The target is the thioredoxin-related protein of Cruoricaptor ignavus.

Target sequence: MQRSTFFIIQLIFFSVFTFKAQELNPVPQKVFADKAQAHQSKKTIILYFYTDWCSVCRIQKNVLKQSPELVEKLKEKAEFITMNAEAHKEAVTVMGKTYEYIPNGSSGLHELAYEFSAEQQVYPLWVFIDPSTGKWSRYEGLLKTEDLEYILKANP

Starting minibinder: QLFFFFNEITPETLAEAAEQLDPEELAEIRRVIENSPVVDGKLDQAGRIAVQDAYLAIQRRKA

Folding the sequences together gives this model.
Amino acid sequence: MQRSTFFIIQLIFFSVFTFKAQELNPVPQKVFADKAQAHQSKKTIILYFYTDWCSVCRIQKNVLKQSPELVEKLKEKAEFITMNAEAHKEAVTVMGKTYEYIPNGSSGLHELAYEFSAEQQVYPLWVFIDPSTGKWSRYEGLLKTEDLEYILKANP
Amino acid sequence: QLFFFFNEITPETLAEAAEQLDPEELAEIRRVIENSPVVDGKLDQAGRIAVQDAYLAIQRRKA
Repeated sequence: MQRSTFFIIQLIFFSVFTFKAQELNPVPQKVFADKAQAHQSKKTIILYFYTDWCSVCRIQKNVLKQSPELVEKLKEKAEFITMNAEAHKEAVTVMGKTYEYIPNGSSGLHELAYEFSAEQQVYPLWVFIDPSTGKWSRYEGLLKTEDLEYILKANP
Repeated sequence: QLFFFFNEITPETLAEAAEQLDPEELAEIRRVIENSPVVDGKLDQAGRIAVQDAYLAIQRRKA
């Protein structure tokens, strides 16, 4: 009787934890394997970085979950990549440069998130890259649905 | 592209933004800049974020 109750509690706890850790889409190993391929592309690269401790990132996640048509548009019109900046351990190659996870004690930081961070790591972190020129910009904060629609319209 | 100017707040990037803002909107952005702390002749990170937020708010009003 107590063992059955314990297993039920464990399953509920595991399910809740799993939902909180789930990414919107997988991080690809490569985004434009080299600069020549990137120069030929017309699709903006959109990087979205979050962490487990970021409360504003939870709000951002809910905005995206409630706007599935927007997420599909992001995936269609851009190379849309979401990453847990402190938990994604696999190397990622973007426009010919490989970025690795850098451990620091019991935690760490992915070099891709570090590359585009300002003086301090502020999340959520949005990065918009034109692969044909290599120009990029960032926004540190919550983007509402209308903000993302505007950004997509400005960068077809 | 307009959202690319938010990496740095410089006379050049403000001039680019001015092409898409009317004088009252630009004055709104300049007031945010004036009210933000300056470190080594530049806005700090919080100030740059405040400018970005003001710009997005302007664009939302126009949409």

All structures and outcomes here are computed, and none has been checked by experiment.

## Leu2Ile/Phe3Asn

In the binder's N-terminal loop, Leu2 grazes target Tyr150, while Phe3 lies against target Phe128, Ile151 and Asn155. With Leu2Ile/Phe3Asn, the complex is predicted to form far less readily. The mutant has no reliable placement, plausibly because a small polar amide cannot cover a hydrophobic patch.

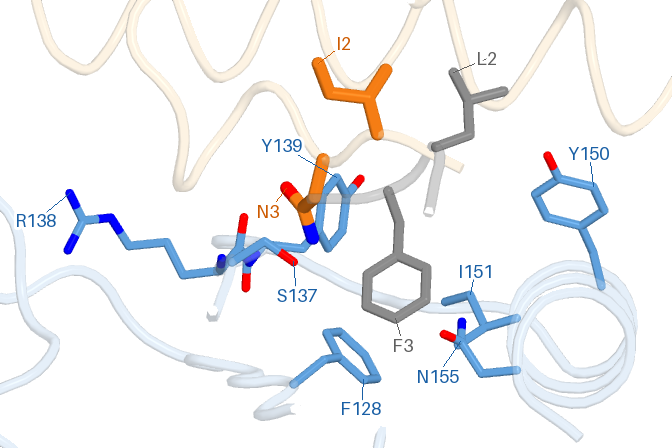
Leu2Ile/Phe3Asn overlaid on the earlier pose near target Phe128, Tyr150 and Ile151, with old side chains gray, new ones orange and target residues blue. In every panel, a dashed line is a polar contact in that particular model; some don't hold up in repeat predictions, and the text doesn't count them.

## Leu2Pro/Phe3Ile

The same binder positions, beside target Tyr150 and Phe128, now take nonpolar replacements. This mutant looks like a worse binder than the starting design in the prediction. Its position is uncertain, leaving no contacts to explain the loss.

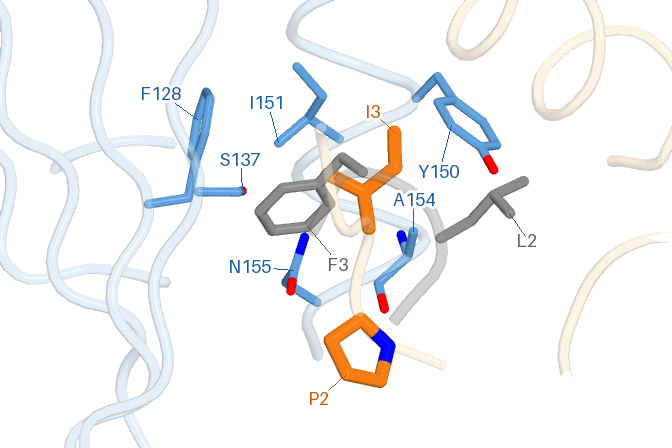
Leu2Pro/Phe3Ile with target Phe128, Tyr150 and Ile151.

## Phe3Ile/Gln45Arg

Phe3Ile is paired with a substitution in binder helix 3, where Gln45 hydrogen-bonds to target Glu140 and the Gln120 backbone. In silico, the pair should lower affinity sharply. No dependable pose emerges, and the two effects cannot be separated.

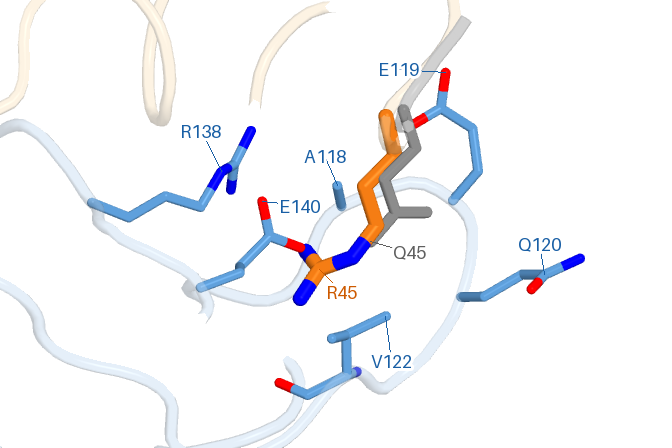
Gln45Arg overlaid on the earlier pose near target Glu119, Gln120 and Glu140.

## Asn7Gly/Tyr55Phe

Binder Asn7 hydrogen-bonds to the backbone of target Trp136 and Arg138, and binder Tyr55 to target Tyr150. The predicted effect on binding is strongly unfavorable. The mutant cannot be placed with confidence. Both substitutions remove hydrogen-bonding groups, and glycine may also loosen the loop.

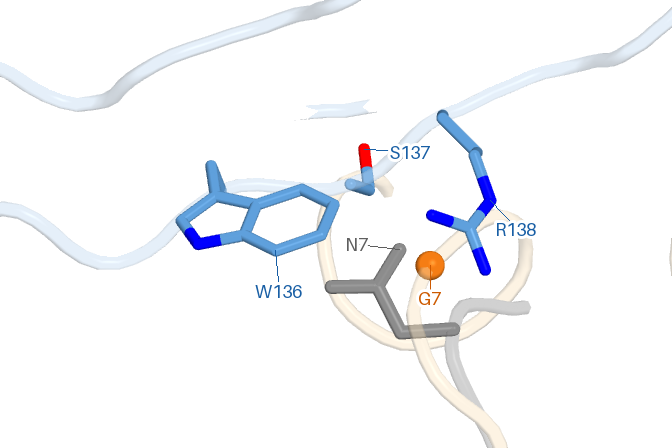
Asn7Gly with target Trp136, Ser137 and Arg138.

## Gln59His/Arg60Gln

Near the end of binder helix 3, Gln59 rests on target Tyr150, and Arg60 forms a salt bridge with target Asp147, close to the like-charged Lys144. The computed verdict is that binding worsens. His59 keeps the tyrosine contact, while Gln60 touches that ring and hydrogen-bonds to Asp147. Giving up the charge pair may be costly, though binder Phe4 and Gln45 also lose contacts.

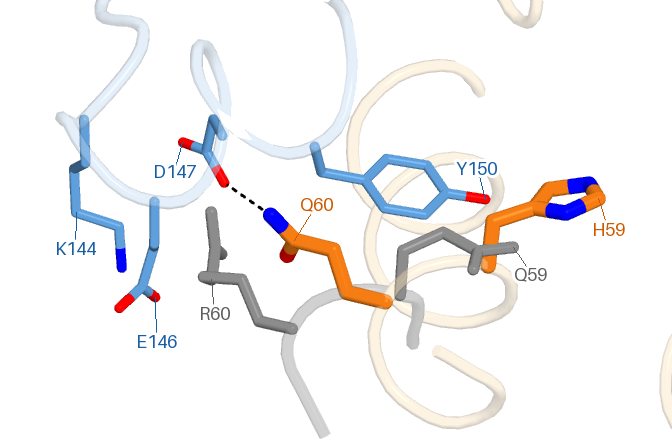
Gln59His/Arg60Gln with target Lys144, Asp147 and Tyr150.

## Phe4Asn/Asp53Phe

Binder Phe4 covers target Phe128, Ile129 and the strand from Lys135 to Ser137, while binder Asp53 hydrogen-bonds to target Tyr139. After these substitutions, the complex is expected to form much less readily. No trustworthy pose results. Losing either the ring's broad contact or the hydrogen bond could be responsible.

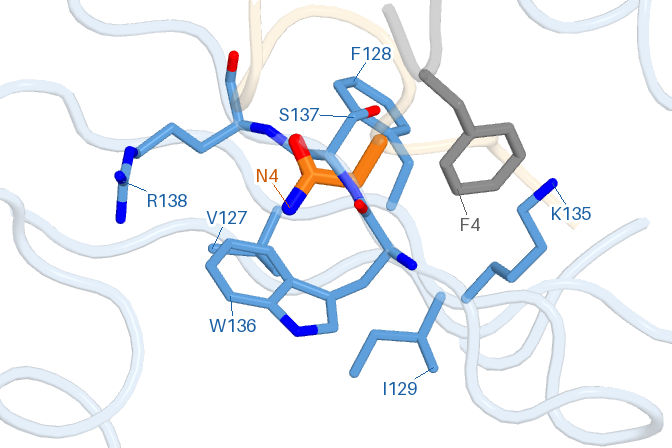
Phe4Asn overlaid on the earlier pose near target Phe128, Lys135 and Trp136.

## Phe4Leu/Arg60His

This mutant replaces binder Phe4, on the target's strand, and binder Arg60, paired with target Asp147. It looks like a far worse binder in the model. Its placement is unresolved, but leucine lacks a flat aromatic face, and histidine, shorter and mostly neutral, is probably a poor partner for aspartate.

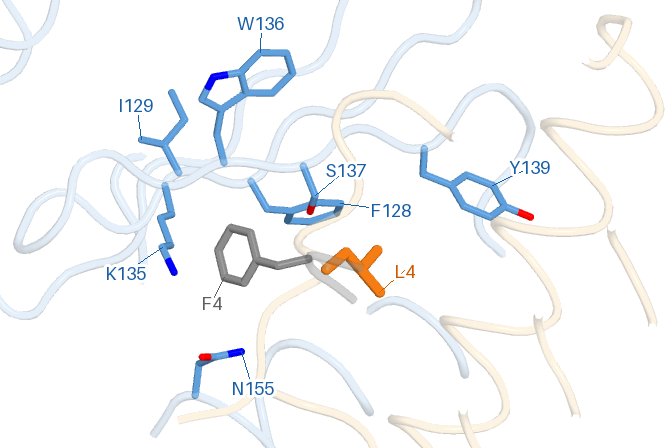
Phe4Leu with target Phe128, Lys135, Trp136 and Ser137.

## Phe6Tyr/Leu56Met

Binder Phe6 has no consistent target contact, while Leu56 in helix 3 leans on target Tyr139. In silico, these substitutions should reduce affinity greatly. Both are conservative, and without a credible pose the loss remains unexplained. The starting design is still the best design so far.

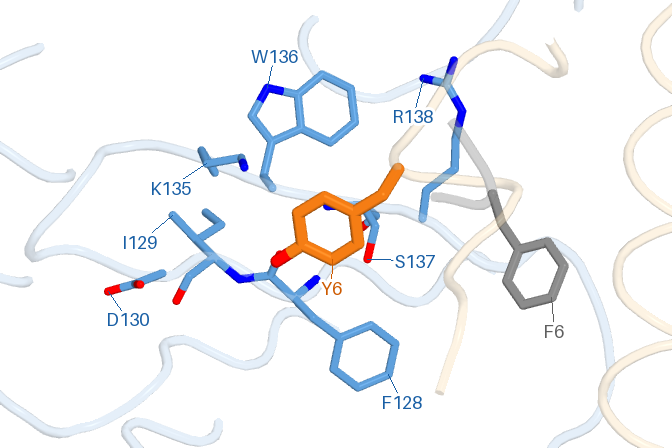
Phe6Tyr overlaid on the earlier pose near target Phe128, Trp136 and Arg138.

## Leu2Pro/Gln59Met

Binder Leu2 skims target Tyr150, and binder Gln59 sits against the same ring. The predicted effect is favorable for binding, making this the best design so far.

Met59 stays on Tyr150, where a flexible nonpolar side chain plausibly suits the aromatic face. Pro2 lightly touches target Asp130, Ala154 and Asn155, and the loop rearranges. Binder Phe3 leaves target Phe128 for Tyr150 and gains a backbone hydrogen bond to Asn155, while binder Phe5 takes over Phe128. Proline may favor this arrangement by restricting the backbone, but neither substitution is tested alone. Both are carried forward.

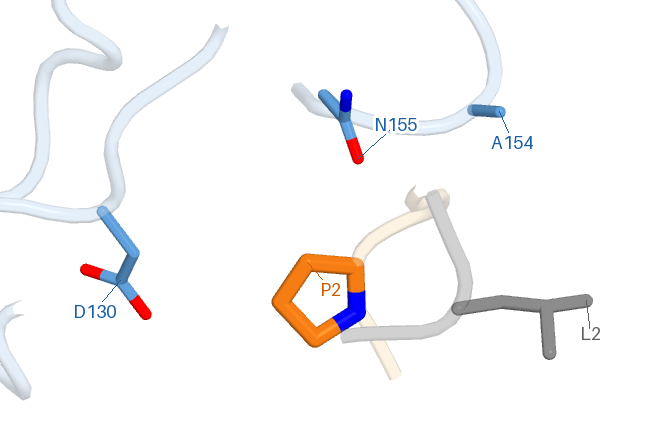
Leu2Pro, with the old binder overlaid on the new pose, near target Asp130, Ala154 and Asn155.

## Pro2Arg/Phe3Tyr

Binder Pro2 sits at the interface's edge near target Asp130, and Phe3 now meets target Tyr150, Ile151 and Ala154. The modelled verdict is weaker binding than for the best design so far. Arg2 makes only glancing contact, while Tyr3 returns toward Phe128 and lacks the backbone bond to Asn155. Either substitution may undo the loop's new arrangement.

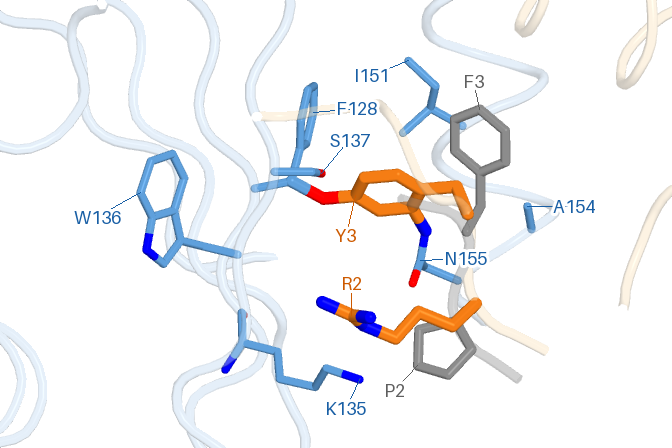
Pro2Arg/Phe3Tyr with target Phe128, Ile151 and Asn155.

## Glu16Gln/Met59Leu

Glu16, in binder helix 1, forms a salt bridge with target Lys135, and binder Met59 lies on target Tyr150. With both replaced, the complex is predicted to form less readily. Gln16 only brushes the lysine. Leu59 still meets Tyr150, but binder Arg60 loses touch with that ring and with target Glu146. The missing charge or leucine's branched shape could account for the decline.

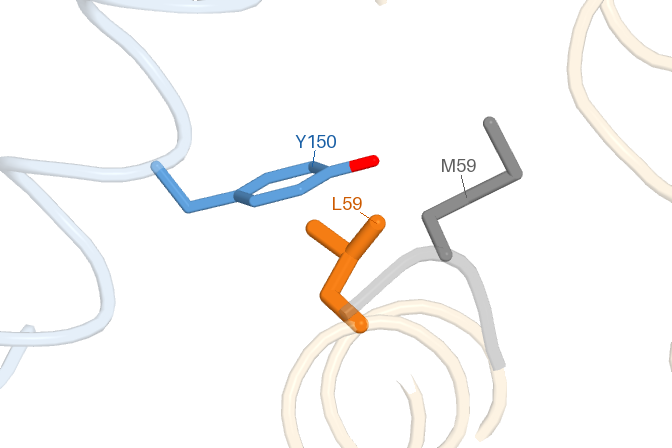
Met59Leu with target Tyr150.

## Phe4Leu/Arg60Lys

Binder Phe4 now spans target Lys135, Trp136 and Ser137, and binder Arg60 still pairs with target Asp147. The mutant looks like a weaker binder in the prediction. Lys60 forms salt bridges with both Glu146 and Asp147, but Leu4 retains only a slight contact with Ser137, suggesting that leucine covers the strand poorly.

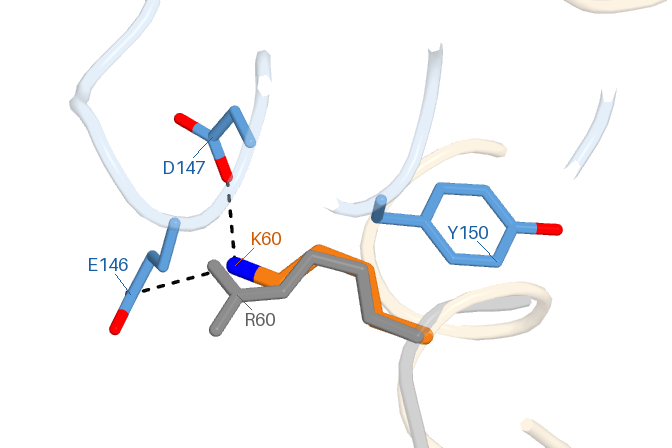
Arg60Lys with target Glu146, Asp147 and Tyr150.

## Phe4Tyr/Arg60Lys

The same binder residues change, Phe4 on the target's strand and Arg60 beside target Asp147. In silico, affinity should stay about the same, and the substitutions are not kept. Tyr4 preserves the strand contacts, and Lys60 the Asp147 salt bridge. Because this mutant differs from the previous one only at position 4, the comparison points to a preference for an aromatic ring there.

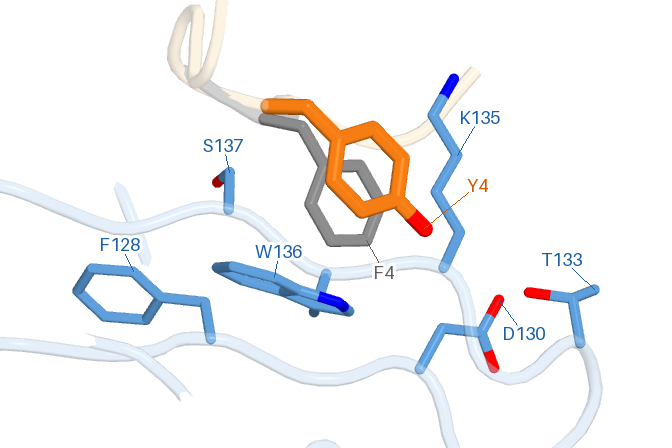
Phe4Tyr with target Lys135, Trp136 and Ser137.

## Phe3Asn/Phe5His

Binder Phe3 lies against target Tyr150 and Ile151, while binder Phe5 nestles among target Phe128, Arg138, Tyr139 and Ile151. The computed effect on binding is highly unfavorable. Asn3 makes no lasting contact, His5 just reaches Trp136 and Ser137, and binder Phe4 loses its packing against the strand. Polar side chains seem unable to anchor the loop on this largely hydrophobic surface.

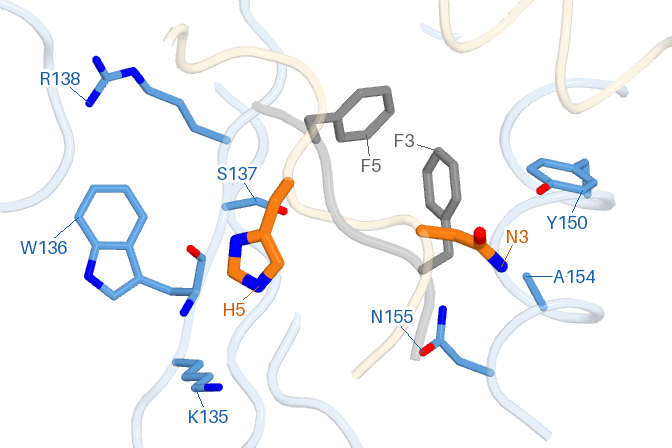
Phe3Asn/Phe5His with target Trp136, Ser137 and Tyr150.

## Glu16Gln/Gln52His

Binder Glu16 pairs with target Lys135, and Gln52 in helix 3 contacts target Tyr139 and hydrogen-bonds to the Glu140 backbone. The predicted verdict is much poorer binding. No convincing pose is found. Glu16Gln accompanied a milder loss earlier, so histidine may add harm by failing to reproduce glutamine's backbone bond.

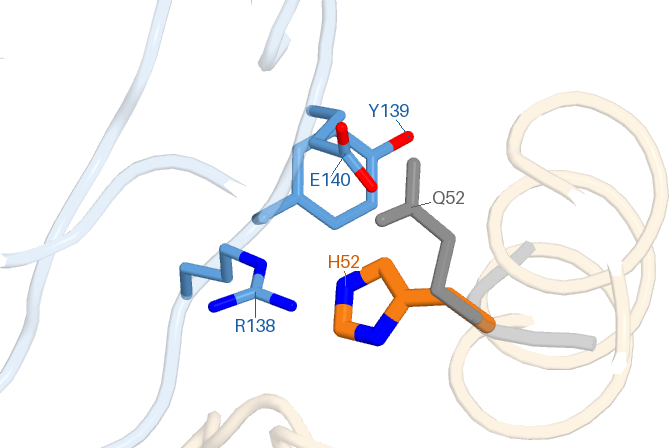
Gln52His overlaid on the earlier pose near target Arg138, Tyr139 and Glu140.

## Phe3Ile/Gln45Arg with Pro2 and Met59

Binder Phe3 touches target Tyr150, Ile151 and Ala154, while binder Gln45 contacts target Val122 and hydrogen-bonds to Gln120. With these substitutions, the complex is predicted to form more readily, and the mutant becomes the best design so far.

Ile3 keeps Tyr150, Ile151 and the backbone bond to Asn155. Arg45 lies along Gln120 and Val122, with a backbone hydrogen bond to Gln120. Such similar contacts do not explain the gain. The same pair fared far worse in the starting design, perhaps because Phe3 becomes replaceable only once Phe5 covers target Phe128.

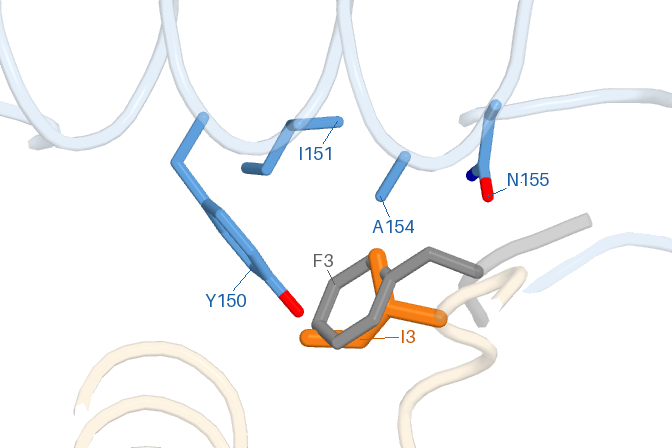
Phe3Ile with target Tyr150, Ile151 and Asn155.

## Asp44Met/Met59Arg

Asp44, in the binder loop before helix 3, grazes target Gln120, and binder Met59 rests on target Tyr150. This mutant looks like a much worse binder in the model. The pose shifts, neither new residue holds a contact, and binder Gln52 lets go of target Glu140. Arginine may suit the Tyr150 site poorly, or losing Asp44 may disturb the start of the helix.

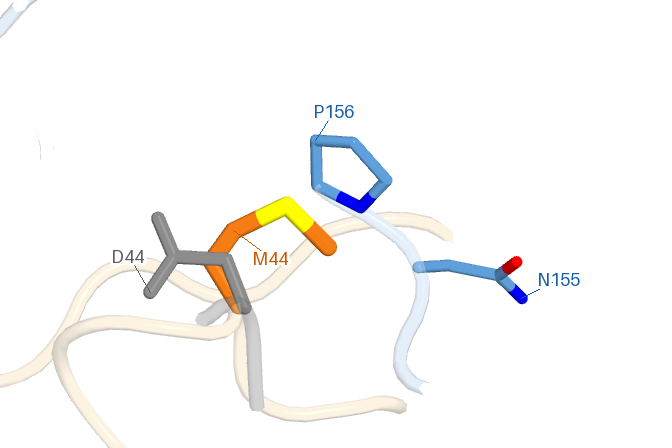
Asp44Met, with the old binder overlaid on the new pose, near target Asn155 and Pro156.

## What the predictions favor

The best design overall carries Leu2Pro/Phe3Ile/Gln45Arg/Gln59Met. It is predicted to bind far better than the start, with a confidently modelled interface.

Final sequence: QPIFFFNEITPETLAEAAEQLDPEELAEIRRVIENSPVVDGKLDRAGRIAVQDAYLAIMRRKA

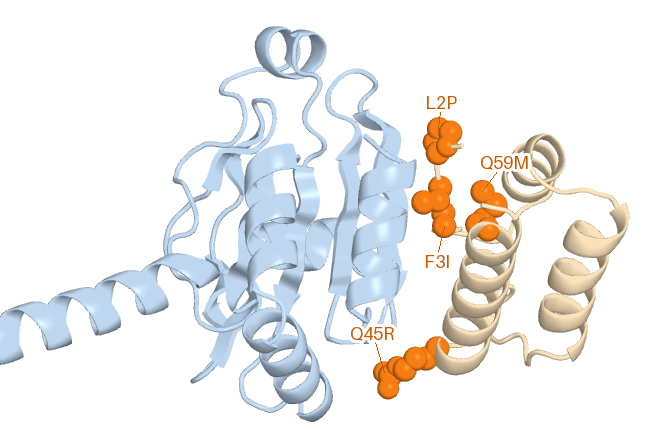
The final complex, with the target pale blue, the binder pale orange and side chains that differ from the start as orange spheres.

In the binder's N-terminal loop, the predictions favor hydrophobic residues following Pro2: isoleucine at 3 against target Tyr150 and Ile151, an aromatic ring at 4 along Lys135 to Ser137, and phenylalanine at 5 against Phe128 and Tyr139. Binder Asn7 adds hydrogen bonds to the target's strand backbone.

Along helix 3, the favored design places Arg45 by target Gln120, Arg48 and Gln52 at Glu140, and Asp53 and Leu56 at Tyr139. It presents methionine at 59 to target Tyr150, and arginine, or possibly lysine, at 60 to Asp147.

The predictions argue against asparagine or histidine in place of the loop's hydrophobic anchors, leucine at 4, arginine at 59, and removing the charge at 16 or 60 or the amide at 7 or 52. Most of these preferences are inferred from paired substitutions, and they can depend on how the rest of the binder sits.